Side-chain edits in an antibody Fv against ribosomal protein bS6

The target is bS6, a protein of the small ribosomal subunit, here from a Planctomycetota bacterium. The site spans two helical stretches and nearby loops, mixing hydrophobic side chains with arginines and lysines.

Target sequence: MADLMPELRGDIEPKPRLYEGMFIVDINRVGTDDRSVKRAVHSLLEKHGAKVLVSTRWAEREFCYPIKKQTRGIYHLVYFECKPEKIAEIKRDCYLSGDILRVMMLRVKRVPDKVALPDGGSLELDKERTTI

Starting Fv: VH: DVQLQESGPSLVKPSQTLSLTCSVTGDSRPNVARSWIRKFPGNRLEYMGYVIDEGDAYYNPSLKSRISITRDTSKNQYYLDLNSVTTEDTATYYCANGMLDYWGQGTLVTVSA VL: DIVLTQSPATLSVTPGNSVSLSCRASQSVGYNLHWYQQKSHESPRLLIKYADIRESGIPSRFRGRGRGTRFRLSINSVETEDFGMYFCQQWFGEPTTFGGGTKLEIK

Nothing here has been measured, and all structures and effects on binding are computed. Numbering is sequential along each chain rather than by an antibody scheme. Binder residues carry VH or VL, and unlabelled residues belong to the target. Each mutant is compared with the parent sequence, the best design up to that point.

In this model, VH N31D/M99L with VL Y50F appears to leave the Fv far worse at binding. In the parent, VH N31 lies against Y95, VH M99 covers L96 and S97, and VL Y50, in CDR-L2, rests on the helical residues R39, A40 and S43. The mutant cannot be placed reliably on the target, so there are no new contacts to show which of these conservative edits does the harm.

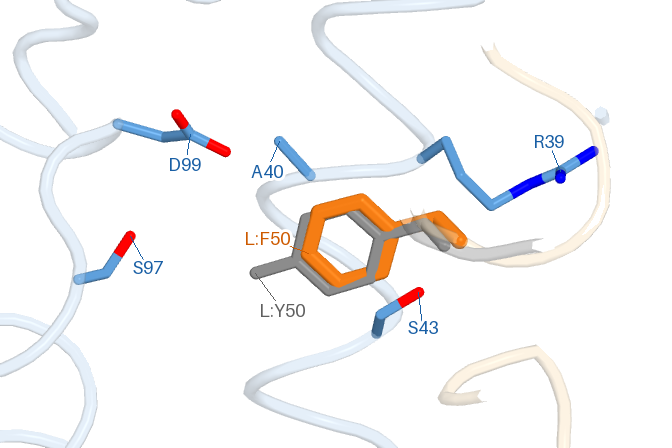
VL Y50F, old side chain gray and new orange, with target R39, A40, S43 and D99 in blue. Here and below, any dashes link polar atoms that lie close in one sampled model; a bond that most other predictions lack is treated as absent in the text.

With VH R29N/A33G, predicted affinity increases. Both edits are in CDR-H1. VH R29 has no stable partner, whereas the asparagine packs against K68, and removing a positive charge near that lysine may help. The glycine gives up most of the alanine's contact with L96, which VH I52 now reaches, while VH N31 eases off Y95. Their contributions cannot be separated, and both edits enter the parent sequence.

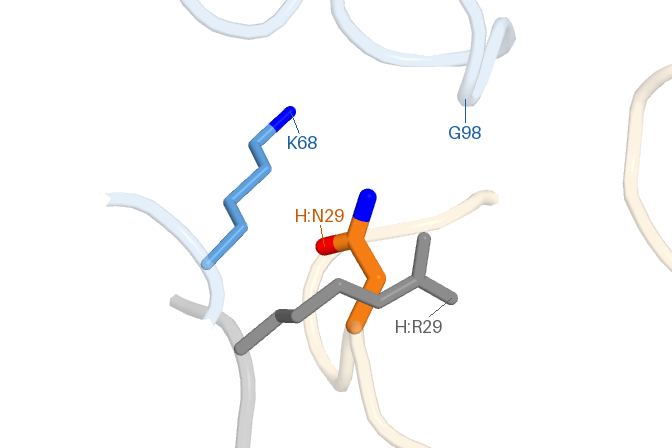
VH R29N with target K68 and G98.

Upon VH M99F, the complex is expected to form less readily. This CDR-H3 residue still lies against S97 and gains a backbone hydrogen bond to L96, while VH I52 picks up R92. These contacts do not explain the loss, and the parent keeps its methionine.

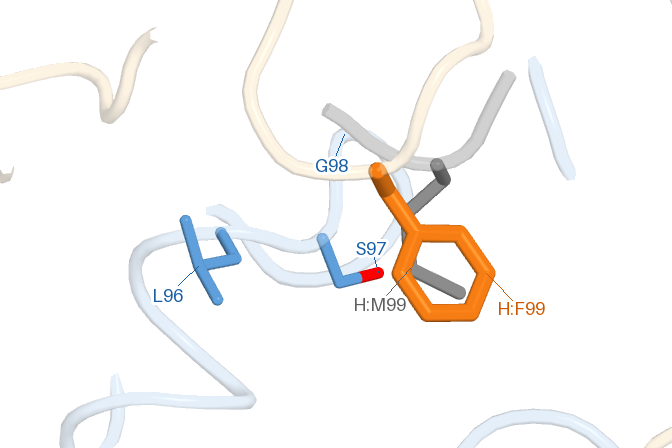
VH M99F with target L96, S97 and G98.

The modelled interface after VH S28G/G98D with VL Y50T is much less stable, and no dependable docking emerges. In the parent, VH S28 only grazes K69, as VH G98 does L96. An aspartate near that leucine could be costly, and threonine is probably too short to replace VL Y50 across the helix. The edits are dropped.

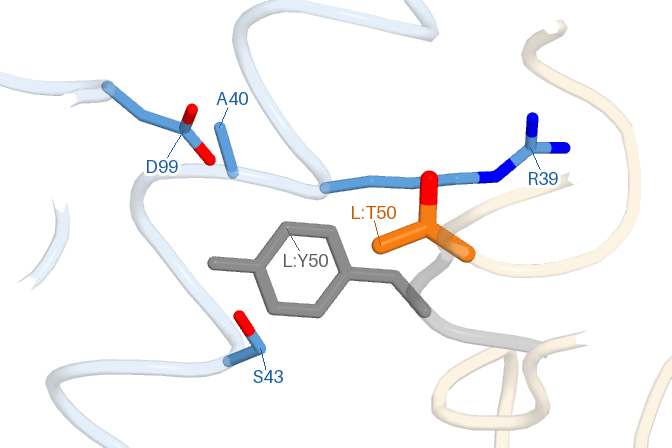
VL Y50T with target R39, A40, S43 and D99.

When VH N29I/Y50I with VL D52E is modelled, the complex is destabilized and the Fv sits differently. VH Y50, in CDR-H2, hydrogen-bonds to R92 and contacts L96, but the isoleucine meets N28 instead. VH I29 lets go of K68, and VL E52 keeps the salt bridge to R39 while losing the one to R35. Losing the tyrosine may release the original orientation, though any of the edits could contribute. The parent stands.

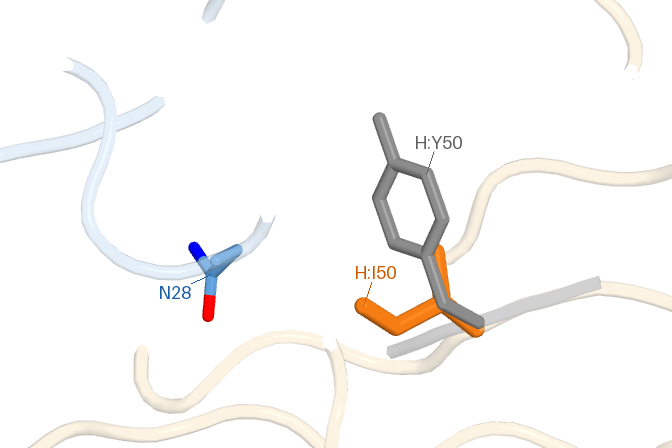
VH Y50I with target N28, the old binder laid onto the new pose.

The mutant carrying VH N31D/M99F and VL W91F shows reduced predicted binding and is set aside. VH residue 31 remains marginal to the interface, and VH F99 touches L96 as well as S97. In CDR-L3, VL F91 keeps the backbone hydrogen bond to K47 but lacks the tryptophan's contact with L96. That may matter, although VH M99F is already unfavorable alone in this parent.

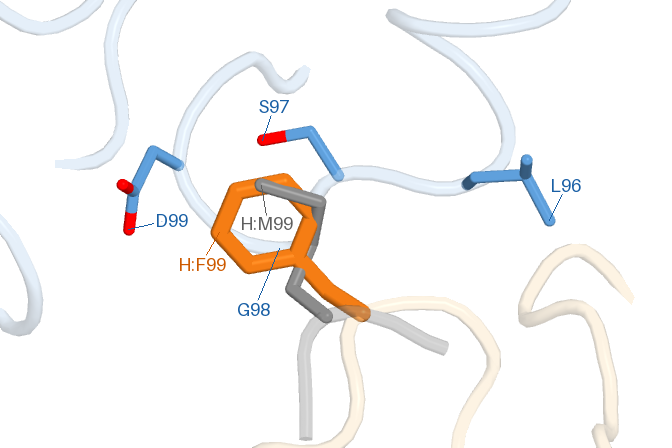
VH M99F with target L96, S97, G98 and D99.

In this model, VH D101G with VL Y50S/F92L appears to weaken binding greatly, leaving no trustworthy placement. The edits remove the VH D101 salt bridge to R29, the VL Y50 ring on the helix and the VL F92 ring against K47. The combined loss is presumably too much, and the parent is retained.

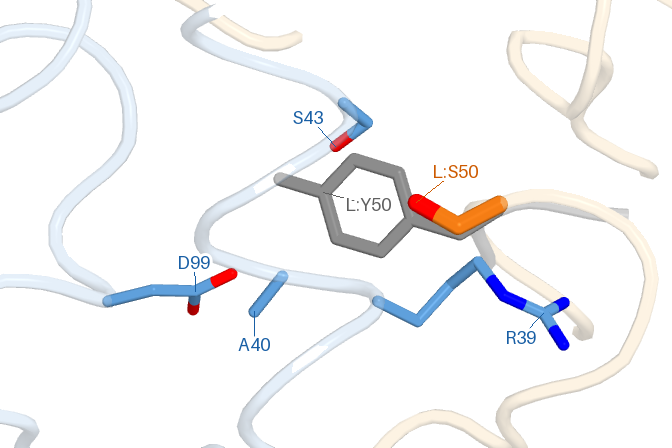
VL Y50S with target R39, A40, S43 and D99.

With VH D101G and VL K49R/F92L, affinity is expected to decrease. The VH D101 bridge disappears, with VL E55 pairing with R29 instead, and VL L92 hardly reaches K47. At framework position VL 49, arginine preserves the lysine's bonds to D99 and the R29 backbone but brings positive charge close to R29. Nothing is carried forward. Still, this mutant shares two edits with the previous one and suffers less, which suggests that keeping VL Y50 matters.

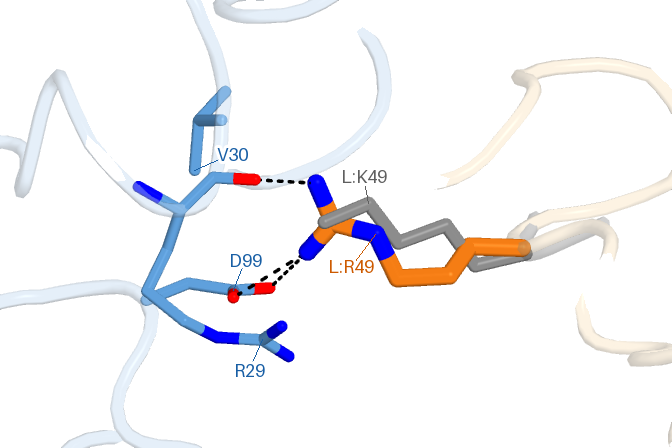
VL K49R with target R29, V30 and D99.

Upon VL E55Q, the complex is predicted to form more readily, and the edit joins the parent sequence. This CDR-L2 glutamate only brushes R29, and the glutamine has no persistent contact. Meanwhile VL K49 loses its hydrogen bond to the R29 backbone and sits near that arginine's charge. The gain belongs to this single edit, but the contacts do not account for it.

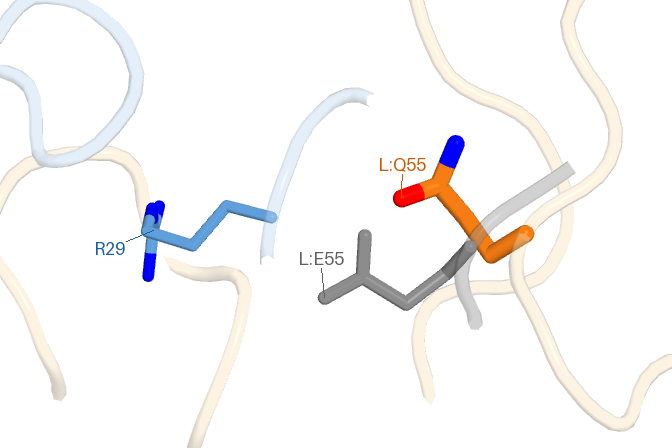
VL E55Q with target R29.

The interface after VH V32A/M99F with VL N32L is computed to be more stable, and all three edits are kept. VH F99 retains the methionine's contacts with L96 and S97, extends to L44 and makes a backbone hydrogen bond to S97. In CDR-L1, VL L32 trades a hydrogen bond to the S43 backbone for packing against K47 while staying on S43. VH A32 largely withdraws from G98, whose backbone now bonds to VH N29. VH N97 gains a hydrogen bond to R29, while some contacts with Y95 and R92 are lost. Since VH M99F is unfavorable alone in the earlier parent, the ring probably depends on its surroundings, perhaps on room left by the smaller VH A32.

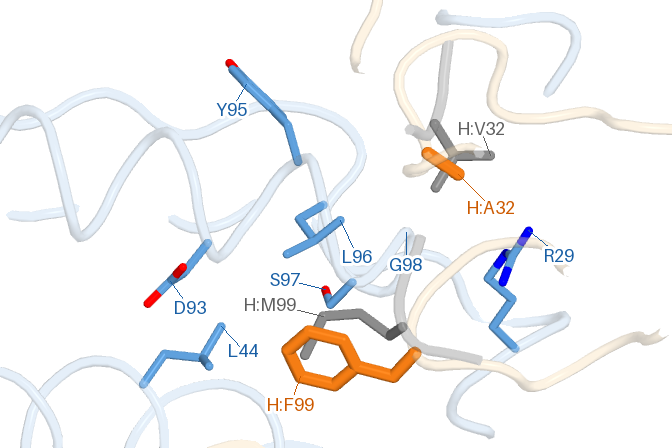
VH V32A/M99F with target R29, L44, Y95, L96, S97 and G98.

When VH S28F with VL K49V/Y50W is modelled, the complex is severely destabilized and its geometry becomes uncertain. In the parent, D99 takes a salt bridge from VL K49 and a hydrogen bond from VL Y50. Valine cannot supply the charge, and tryptophan may not fit where tyrosine does. VH F28 might also crowd the loop around K69. The parent is unchanged.

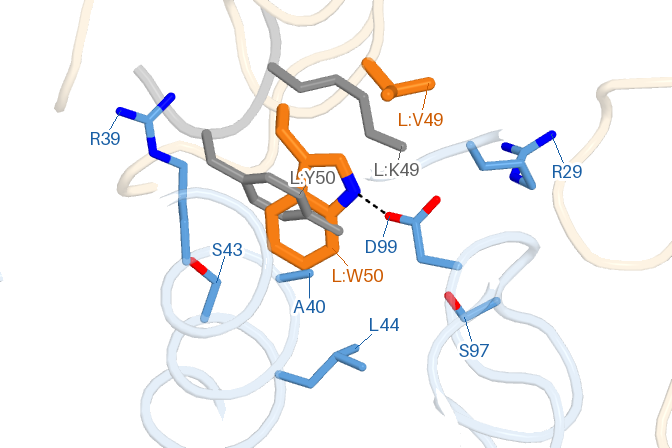
VL K49V/Y50W with target R29, R39, A40, S43 and D99.

The VL F92Y mutant shows essentially unchanged predicted binding. Either ring lies against K47, and the hydroxyl seems to add nothing, so the phenylalanine stays.

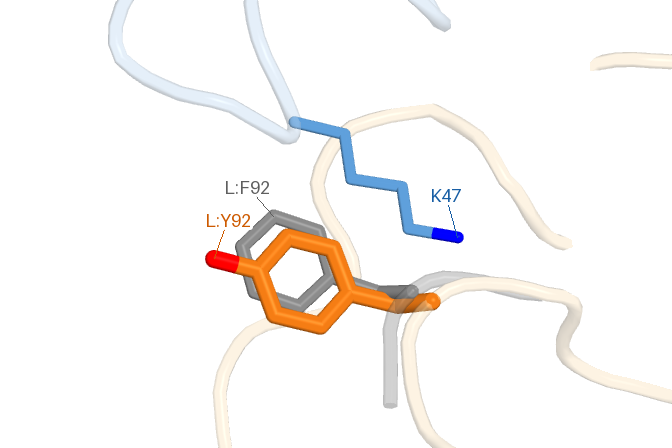
VL F92Y with target K47.

In this model, VH Y50M/D101K with VL Y50R appears to make a much poorer binder, with no convincing docked structure, and is discarded. Methionine cannot reproduce the VH Y50 hydrogen bond to R92. The other edits put positive charges where the parent meets R29 and R39, so repulsion is a likely contributor.

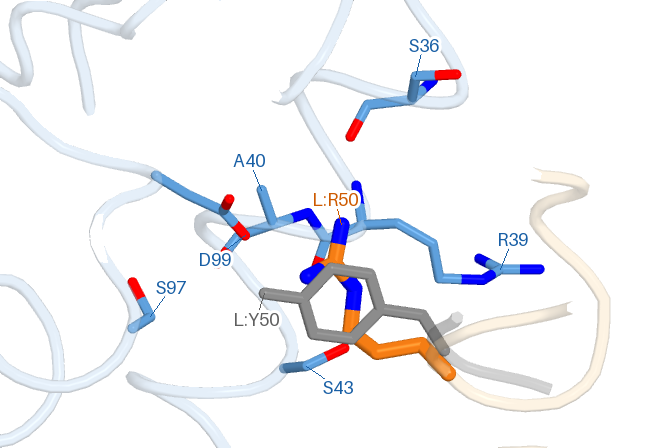
VL Y50R with target S36, R39, A40, S43 and D99, the mutant laid onto the parent's pose.

With VH D27E and VL L32Q/F92W, predicted affinity falls sharply, so the parent stays. VH D27 forms a salt bridge with R29, whereas the longer glutamate merely skims K69. VL Q32 hydrogen-bonds to the S43 backbone but loses the leucine's contact with K47, and VL W92 touches E46 as well as K47. The lost bridge and leucine packing may outweigh these additions, though no edit is isolated.

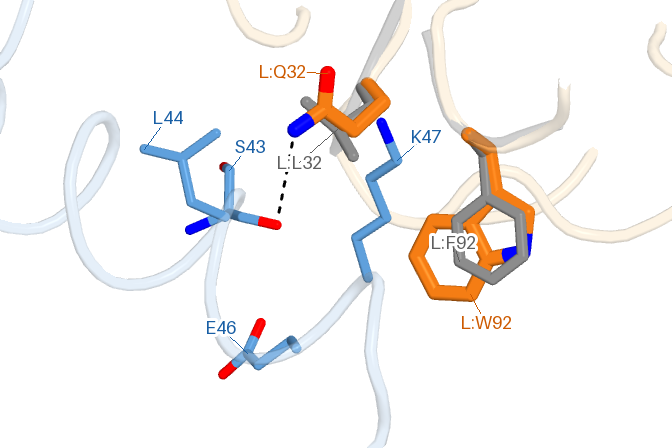
VL L32Q/F92W with target S43, L44, E46 and K47.

The best design carries VH R29N/V32A/A33G/M99F and VL N32L/E55Q, and is predicted to bind far better than the starting Fv, with a confidently modelled interface.

Final Fv: VH: DVQLQESGPSLVKPSQTLSLTCSVTGDSNPNAGRSWIRKFPGNRLEYMGYVIDEGDAYYNPSLKSRISITRDTSKNQYYLDLNSVTTEDTATYYCANGFLDYWGQGTLVTVSA VL: DIVLTQSPATLSVTPGNSVSLSCRASQSVGYLLHWYQQKSHESPRLLIKYADIRQSGIPSRFRGRGRGTRFRLSINSVETEDFGMYFCQQWFGEPTTFGGGTKLEIK

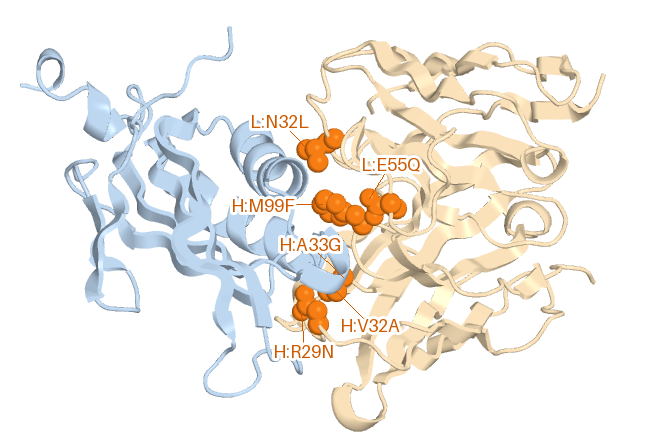
The final complex, target pale blue and binder pale orange, with side chains that differ from the start as orange spheres.

The predictions favor a hydrophobic center around L96, built from VH Y50, VH I52, VH F99 and VL W91, with phenylalanine at VH 99 favored only in the company of VH A32, VL L32 and VL Q55. They favor tyrosine at VL 50, spanning R39, A40 and S43 and bonding to D99. Every mutant replacing it fares far worse, although each carries other edits. K47 is well served by leucine at VL 32 and phenylalanine or tyrosine at VL 92.

Around that center, the predictions favor complementary charge: aspartates at VH 27 and VH 101 for R29, at VH 56 for R92 and at VL 52 for R35 and R39, with lysine at VL 49 for D99. Neutral amides suit VH 29 and VL 55. They argue against adding positive charge opposite the target's arginines, trimming the central aromatics, or assuming that glutamate can stand in for a bridging aspartate.